Interviewer: What is the target, and where does the binder sit?

Designer: It is an NADPH-dependent F420 reductase from the Terrabacteria group. A 94-residue minibinder lies across its loops and helices, on a site mixing basic side chains with a hydrophobic patch. All structures and binding effects here are computed predictions rather than measurements.

Interviewer: The target sequence is: MPERSSLRVAIIGGSGHLGLGLARRLHGAGVEVMVGSRDAARAQAAAQSIGLPSDAGRLNVEAARWAAVIVVTVPYDAHRQILESIAPVVSDKVIVDTTVRLGRSGERATPVHGSAAEEARELLPTARIVAGFHTVSAAMLADPAQRPHGHVLLCGDDPSAKERVAEMVRLLGMRAVDTGKLGQAGILESLAGLLLAINRRYKRRDLGIEVAGLD

The starting binder, our current lead, is: MKKATLYYEQNGKEIAAYLEVEEVDEDEYEVSVYVEDEEGEFLDPFQIYMNAEGELFLIQNMQIVDEPIGDGDVDLSEIYEDAKEFLKEYVAEQ

Folding the sequences together gives this model.
């Protein structure tokens, strides 16, 4: 039996591909999980689809209020609105921002003001922001027969928050790699774009990134 | 770049889908789809990429996936099929 944890994790926007994959794997590892959505019925259906009771699917703010660690798995277009909706309940909580801020397709804008994760820090100044999971495949997580692969690259300004997220990553059966302060987030987010291009070129959907030589 | 707006009615609500097609490399095309619900929120965007061989890849939130999933009460499946046809029509005109 893997190492048990009393960790309570909310997956915000968790009815999507990455969110469901994370929720399924964490639940399978014995972690208490809630799936959040802006639509309660969709959240309930999403929870049931991965073997959770329907009442583990909640509105985002309810899941965030309950959780010790909040994982945000929304597209960038929804990022600000979702973060604002949970802002009343996130003081001192660890927030893992998986959001990727890249420009429009065909016009790859260089990030002008950093990253989605740094925006999260500005919007939620009392929360402890950790950026990560940008290169973790939802397809890999969704396949219960597939062993996890690839590193989870993390960055953030709070060492204890990063260690909390590393604990969650270990329960997923993966390795966290600390890349430094939150200012690194723009680079981590951009790696998602590179990995997407590699996946398309090799006709894959489950590729990851590992730091070769790291023991 | 070619743009379109498609309108849908689902469960008594008006849904707008905004499509933008462009050539992203030689003989490679992509349609970006933004969905606006009745409250005016842009949620559940996705892209459909066509490689030089004409193969289609659905991309949502930086993941290559088999079907689009929404975080709201919007059913994306009809929008996805229409977006594929829009992309194919654009490419056929090139």
């Amino acid at each position: 039996m893997p190492e048990r944890s009393s960790l309570r994790v909310a997956i915000i926007g968790g009815s999507g591909h990455l969110g469901l994959g994370l929720a399924r794997r964490l639940h399978g590892a014995g972690v208490e999980v809630m799936v959040g959505s802006r639509d309660a019925a969709r959240a309930q259906a999403a929870a049931q689809s991965i073997g959770l009771p329907s009442d583990a699917g909640r509105l985002n703010v309810e899941a965030a209020r309950w959780a010790a660690v909040i994982v945000v798995t929304v597209p960038y277009d929804a990022h600000r609105q979702i973060l604002e909706s949970i802002a009343p309940v996130v003081s001192d909580k660890v927030i893992v921002d998986t959001t990727v801020r890249l420009g429009r397709s065909g016009e790859r804008a260089t990030p002008v003001h950093g990253s989605a994760a740094e925006e999260a820090r500005e919007l939620l100044p009392t929360a402890r922001i950790v950026a990560g999971f940008h290169t973790v495949s939802a397809a890999m997580l969704a396949d219960p027969a597939q062993r996890p692969h690839g590193h989870v690259l993390l960055c953030g300004d709070d060492p204890s928050a990063k260690e909390r997220v590393a604990e969650m990553v270990r329960l997923l059966g993966m390795r966290a790699v600390d890349t430094g302060k939150l200012g690194q987030a723009g680079i981590l987010e951009s790696l998602a774009g590179l990995l997407l291009a590699i996946n398309r070129r090799y006709k894959r959907r489950d590729l990851g990134i590992e730091v070769a030589g790291l023991d | 770049m070619k743009k379109a707006t498609l309108y849908y009615e689902q469960n008594g609500k008006e849904i707008a889908a905004y499509l933008e097609v462009e050539e992203v490399d030689e003989d490679e095309y992509e349609v970006s789809v933004y969905v606006e619900d009745e409250e005016g929120e842009f949620l559940d965007p996705f892209q459909i990429y066509m490689n030089a061989e004409g193969e289609l890849f659905l991309i949502q939130n930086m993941q290559i996936v088999d079907e689009p999933i929404g975080d709201g009460d919007v059913d994306l499946s009809e929008i996805y099929e229409d977006a594929k046809e829009f992309l194919k029509e654009y490419v056929a005109e090139q």

What happens in the first step, with binder mutations F42->A and D66->E?

Designer: F42 has no steady partner, and D66 forms a salt bridge with target R205. Predicted binding is unchanged, so the current lead stays. E66 keeps the bridge, suggesting either acid serves, while A42 grazes target R38.

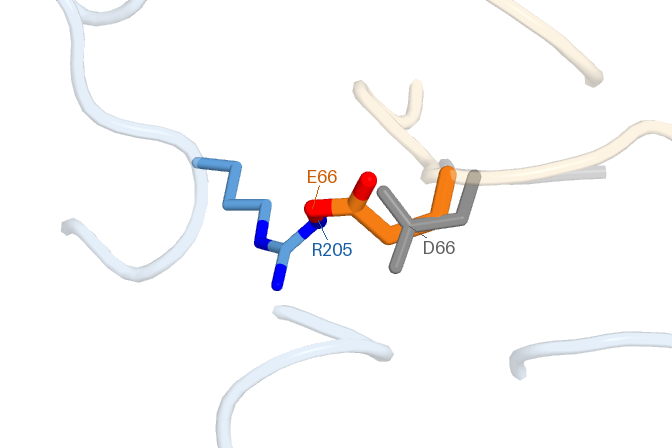
D66->E beside target R205, with the old side chain gray, the new one orange and target residues blue. Each close-up shows one of several predicted models, with close polar atoms joined by dashes; the description keeps to bonds found in a majority of the models.

Interviewer: What about Y49->M and D71->H?

Designer: Y49 rests against target R200, and D71 hydrogen-bonds to target S15 and S37. This variant is a poorer predicted binder and is dropped. M49 still meets R200, but H71 loses those hydrogen bonds, making it the likelier cause.

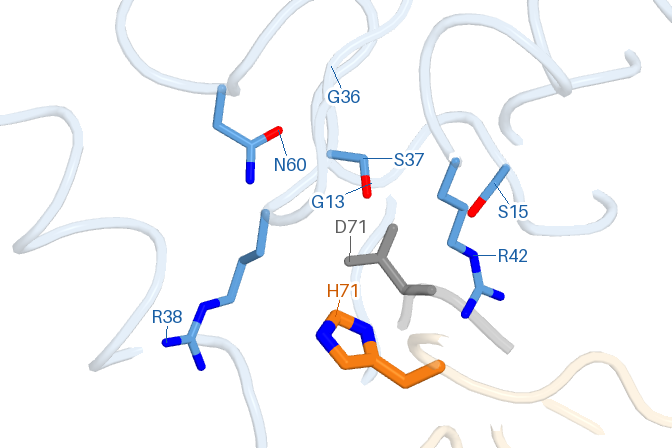
D71->H among target residues including S15, S37, R38 and R42.

Interviewer: And E30->L with N51->D?

Designer: Both sit on strands, where E30 pairs with target R200 and N51 has no steady contact. Predicted affinity is higher, and this becomes the current lead. D51 gains a salt bridge to target K203, while L30 only brushes target S105. An acid beside that lysine plausibly helps, though neither mutation is tested alone.

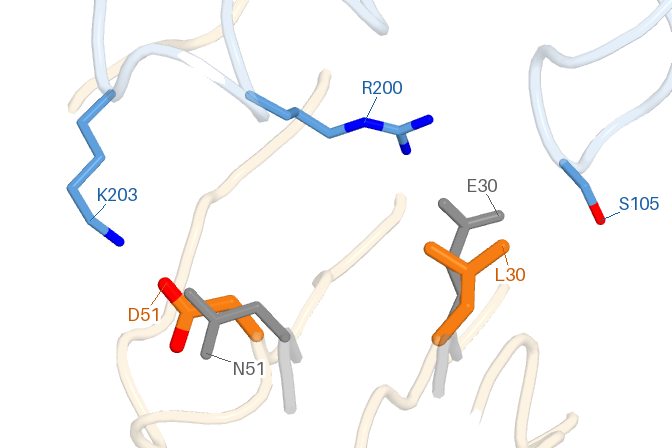
E30->L and N51->D with target S105, R200 and K203.

Interviewer: How do I69->Y and G70->W fare?

Designer: In this binder loop, I69 lies against target G16 and H17, and the G70 backbone hydrogen-bonds to target R42. The pair is predicted to be neutral and is not kept. Y69 gains a hydrogen bond to target S15 while W70 loses the one to R42, perhaps an even trade.

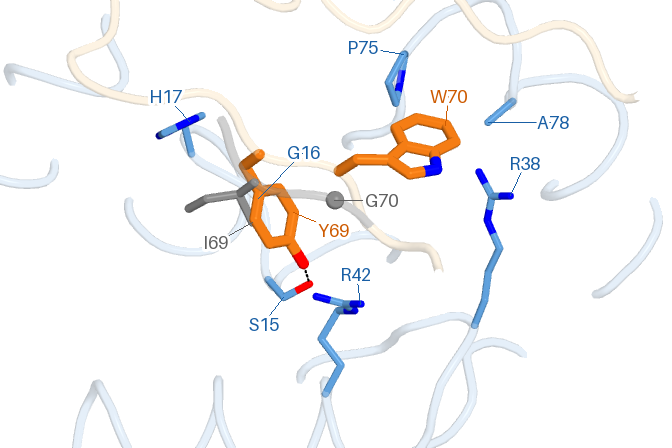
I69->Y and G70->W near target S15, G16, H17 and R42.

Interviewer: What about V65->A with I69->L?

Designer: Both loop residues touch target H17, and I69 also meets target G16. Predicted affinity is about the same, so the current lead stands. The replacements preserve those contacts, suggesting that exact side-chain shape matters little here.

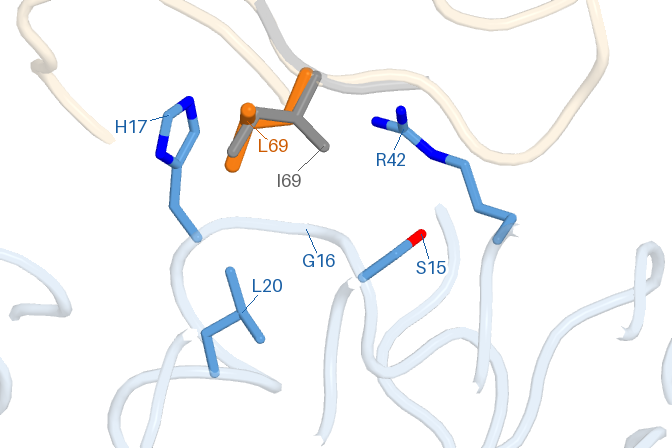
I69->L near target S15, G16 and H17.

Interviewer: What comes of S32->D, F46->R and N61->H?

Designer: S32 grazes target R104, F46 has no steady partner, and N61 sits against target P75. Predicted binding is greatly reduced, and all three are discarded. The binder can no longer be placed reliably on the target, so there are no contacts to explain why.

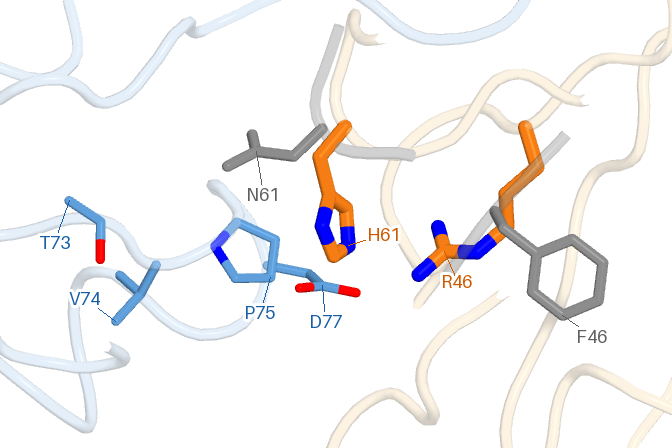
N61->H and F46->R with target T73, V74, P75 and D77.

Interviewer: And the strand mutations V33->I and Q47->N?

Designer: The V33 backbone hydrogen-bonds to target R104, and Q47 bonds to that arginine's backbone. Predicted binding is unchanged, and neither is adopted. Both bonds vanish, but N47 meets target G106 and binder V24 engages target R108, which may compensate.

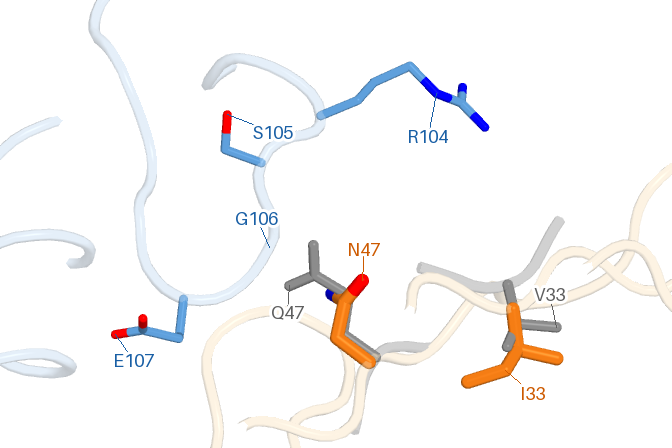
Q47->N and V33->I beside target R104, S105, G106 and E107.

Interviewer: What do Q47->P, A52->P and D71->S do?

Designer: Q47 has that bond to target R104, A52 has no steady contact, and D71 hydrogen-bonds to target S37. The variant is predicted to bind more weakly and is set aside. P47 touches target G106, P52 remains unengaged, and S71 only skims target R42. Losing the aspartate may matter, but the prolines could also strain the backbone.

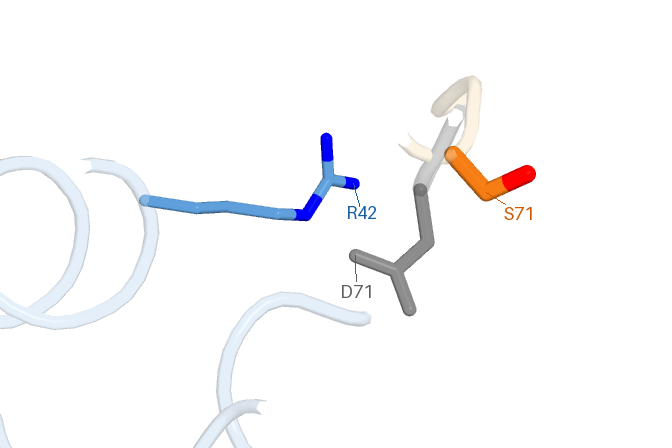
D71->S near target R42, with the old binder laid onto the new pose.

Interviewer: How about P45->T with E53->D?

Designer: P45, on a strand, lightly touches target D77 and R104, while loop residue E53 forms a salt bridge with target K203. This step is predicted to be beneficial and gives the new current lead. T45 just reaches target P75 and D77, and D53 loses the bridge, so their own contacts do not explain the gain. New packing of binder L30 on target G106 and binder Y34 on target D77 may contribute.

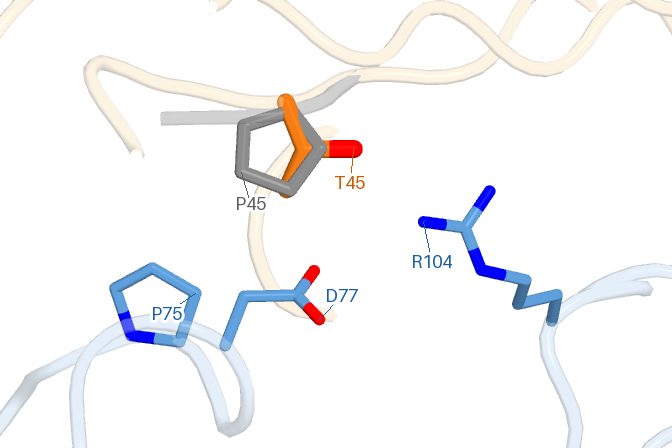
P45->T with target P75, D77 and R104.

Interviewer: What happens with Y49->F and I69->S?

Designer: Y49 leans on target R200, and I69 on target H17. Predicted affinity holds level, leaving the current lead in place. Both contacts survive, F49 also reaches target E107, and S69 hydrogen-bonds to the backbone of target S15. The tyrosine hydroxyl seems dispensable.

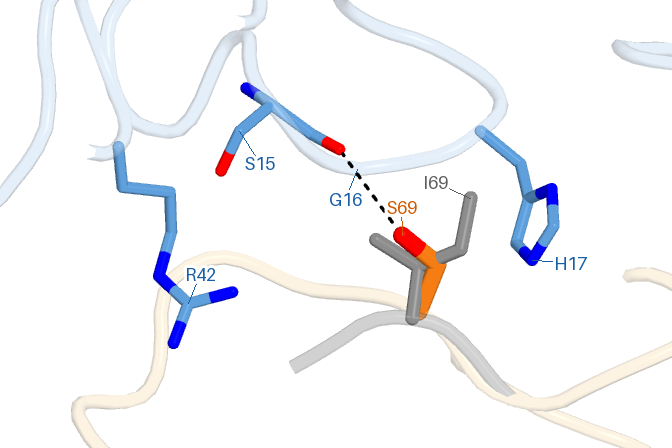
I69->S with target S15, G16, H17 and R42.

Interviewer: And Y34->Q, D51->W and G70->E?

Designer: Y34 contacts target D77, D51 pairs with target K203, and the G70 backbone bonds to target R42. Together they are predicted to be deleterious and are not retained. E70 gains a salt bridge to R42, but Q34 scarcely reaches D77, and W51 lies against target R200 and K203 with no charge to offer. Those losses may outweigh the new bridge.

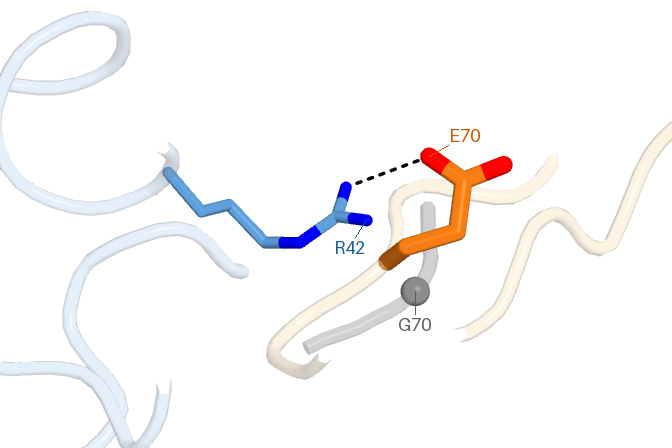
G70->E beside target R42.

Interviewer: What about I69->S with G72->A?

Designer: I69 touches target H17, while G72 brushes target S37, D39 and R42. Predicted binding is unchanged, and the current lead remains. S69 again bonds to the target S15 backbone, and the A72 backbone bonds to R42. Binder D71 exchanges its side-chain hydrogen bonds for other contacts, so this loop appears able to rearrange at little cost.

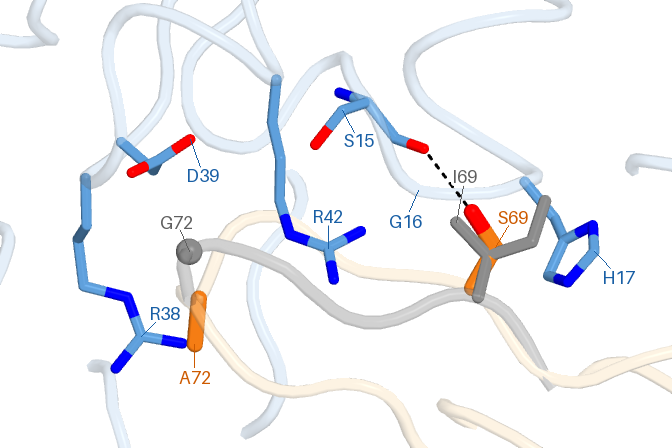
I69->S and G72->A near target S15, H17, D39 and R42.

Interviewer: How do L30->H and Q63->I fare?

Designer: L30 rests on target G106. Q63, in a loop, hydrogen-bonds to the backbone of target V136 and A138 and lies against target S137 and A138. Predicted affinity is much lower, so both are rejected. H30 makes only glancing contacts, and I63 keeps just the packing on A138. An isoleucine side chain cannot replace the amide's hydrogen bonds, the likely cost, although H30 may share responsibility.

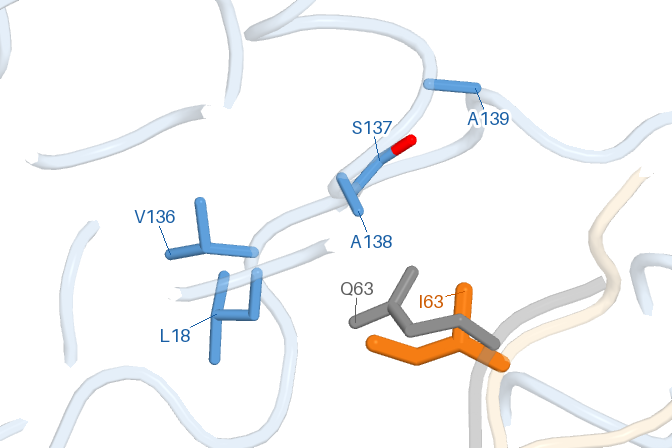
Q63->I near target V136, S137 and A138.

Interviewer: What comes of M62->F, I69->S and D73->G?

Designer: All are in loops. M62 sits on the target's hydrophobic V100, A192 and L196, I69 touches target H17, and D73 has no steady partner. The result is a better predicted binder and becomes the current lead. F62 contacts target V100, L102, A192 and G193, S69 bonds to the target S15 backbone, and G73 grazes target R42. Binder E22 also gains a salt bridge to target R104.

Since S69 appears earlier in neutral steps, a ring filling the hydrophobic patch is an appealing explanation, but removing D73 could also help.

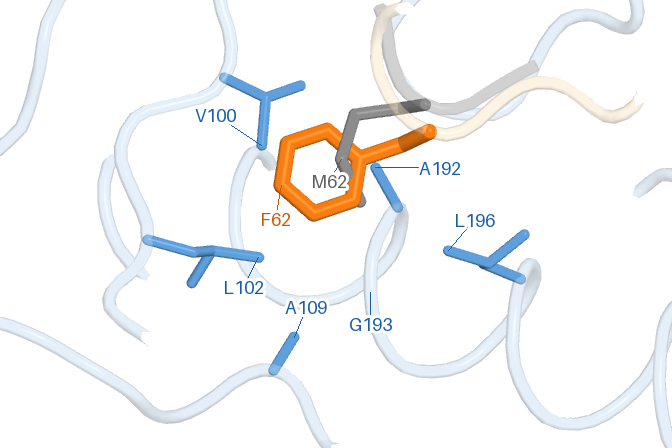
M62->F among target V100, L102, A109, A192, G193 and L196.

Interviewer: And L30->T, L43->Q and D71->A?

Designer: L30 now lies against target R104 and E107, and the L43 backbone bonds to target R38. D71 forms a salt bridge with that same arginine and touches target G13 and S37. Predicted binding is reduced, so the current lead stays. T30 has no steady contact, Q43 and A71 make only faint ones, and binder E22 loses its bridge. Any of these could contribute, though every variant replacing D71 is predicted to bind more weakly.

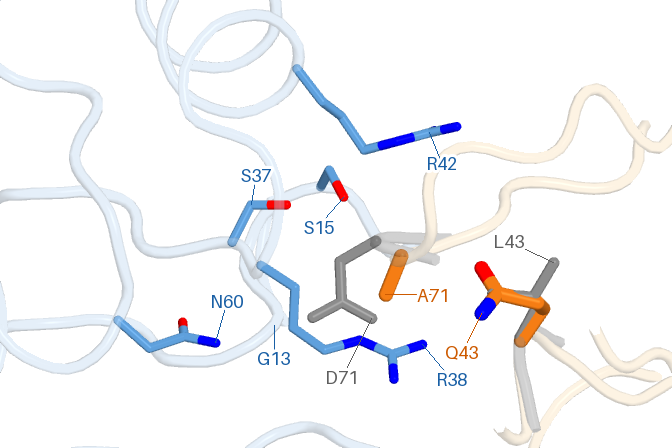
D71->A and L43->Q near target G13, S37, R38 and R42.

Interviewer: Which design is best overall?

Designer: The one carrying E30->L, P45->T, N51->D, E53->D, M62->F, I69->S and D73->G. It is predicted to bind far more tightly than the start, with a confidently modelled interface.

Its sequence is: MKKATLYYEQNGKEIAAYLEVEEVDEDEYLVSVYVEDEEGEFLDTFQIYMDADGELFLIQNFQIVDEPSGDGGVDLSEIYEDAKEFLKEYVAEQ

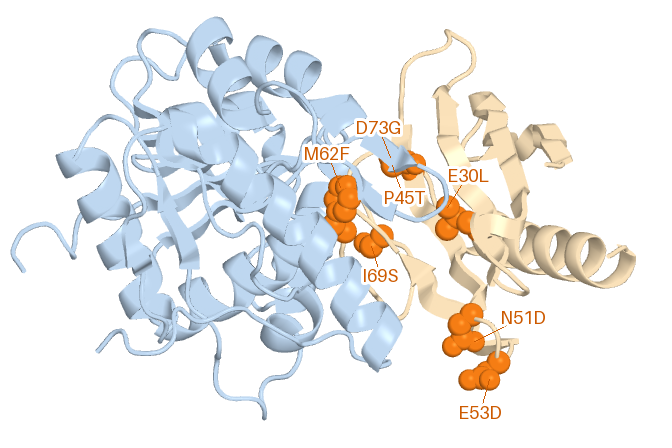
The whole final complex, with the target pale blue, the binder pale orange and side chains differing from the start as orange spheres.

Interviewer: What does this target want from a binder?

Designer: The predictions favor hydrophobic contacts flanked by acids. Binder F62 covers the patch around target V100 and L102, while binder I59 and I64 meet target L196. Acids face the target's basic residues: binder D71 with R38, D51 and E55 with K203, D66 with R205, and E22 with R104. Binder position 63 favors glutamine, which bonds to the target backbone at V136 and A138, whereas position 69 tolerates varied side chains.

Because the mutations come in groups, individual roles remain inferences. Still, the predictions argue against removing the acid at binder position 71 or 51, putting a nonpolar side chain at 63, or combining S32->D, F46->R and N61->H.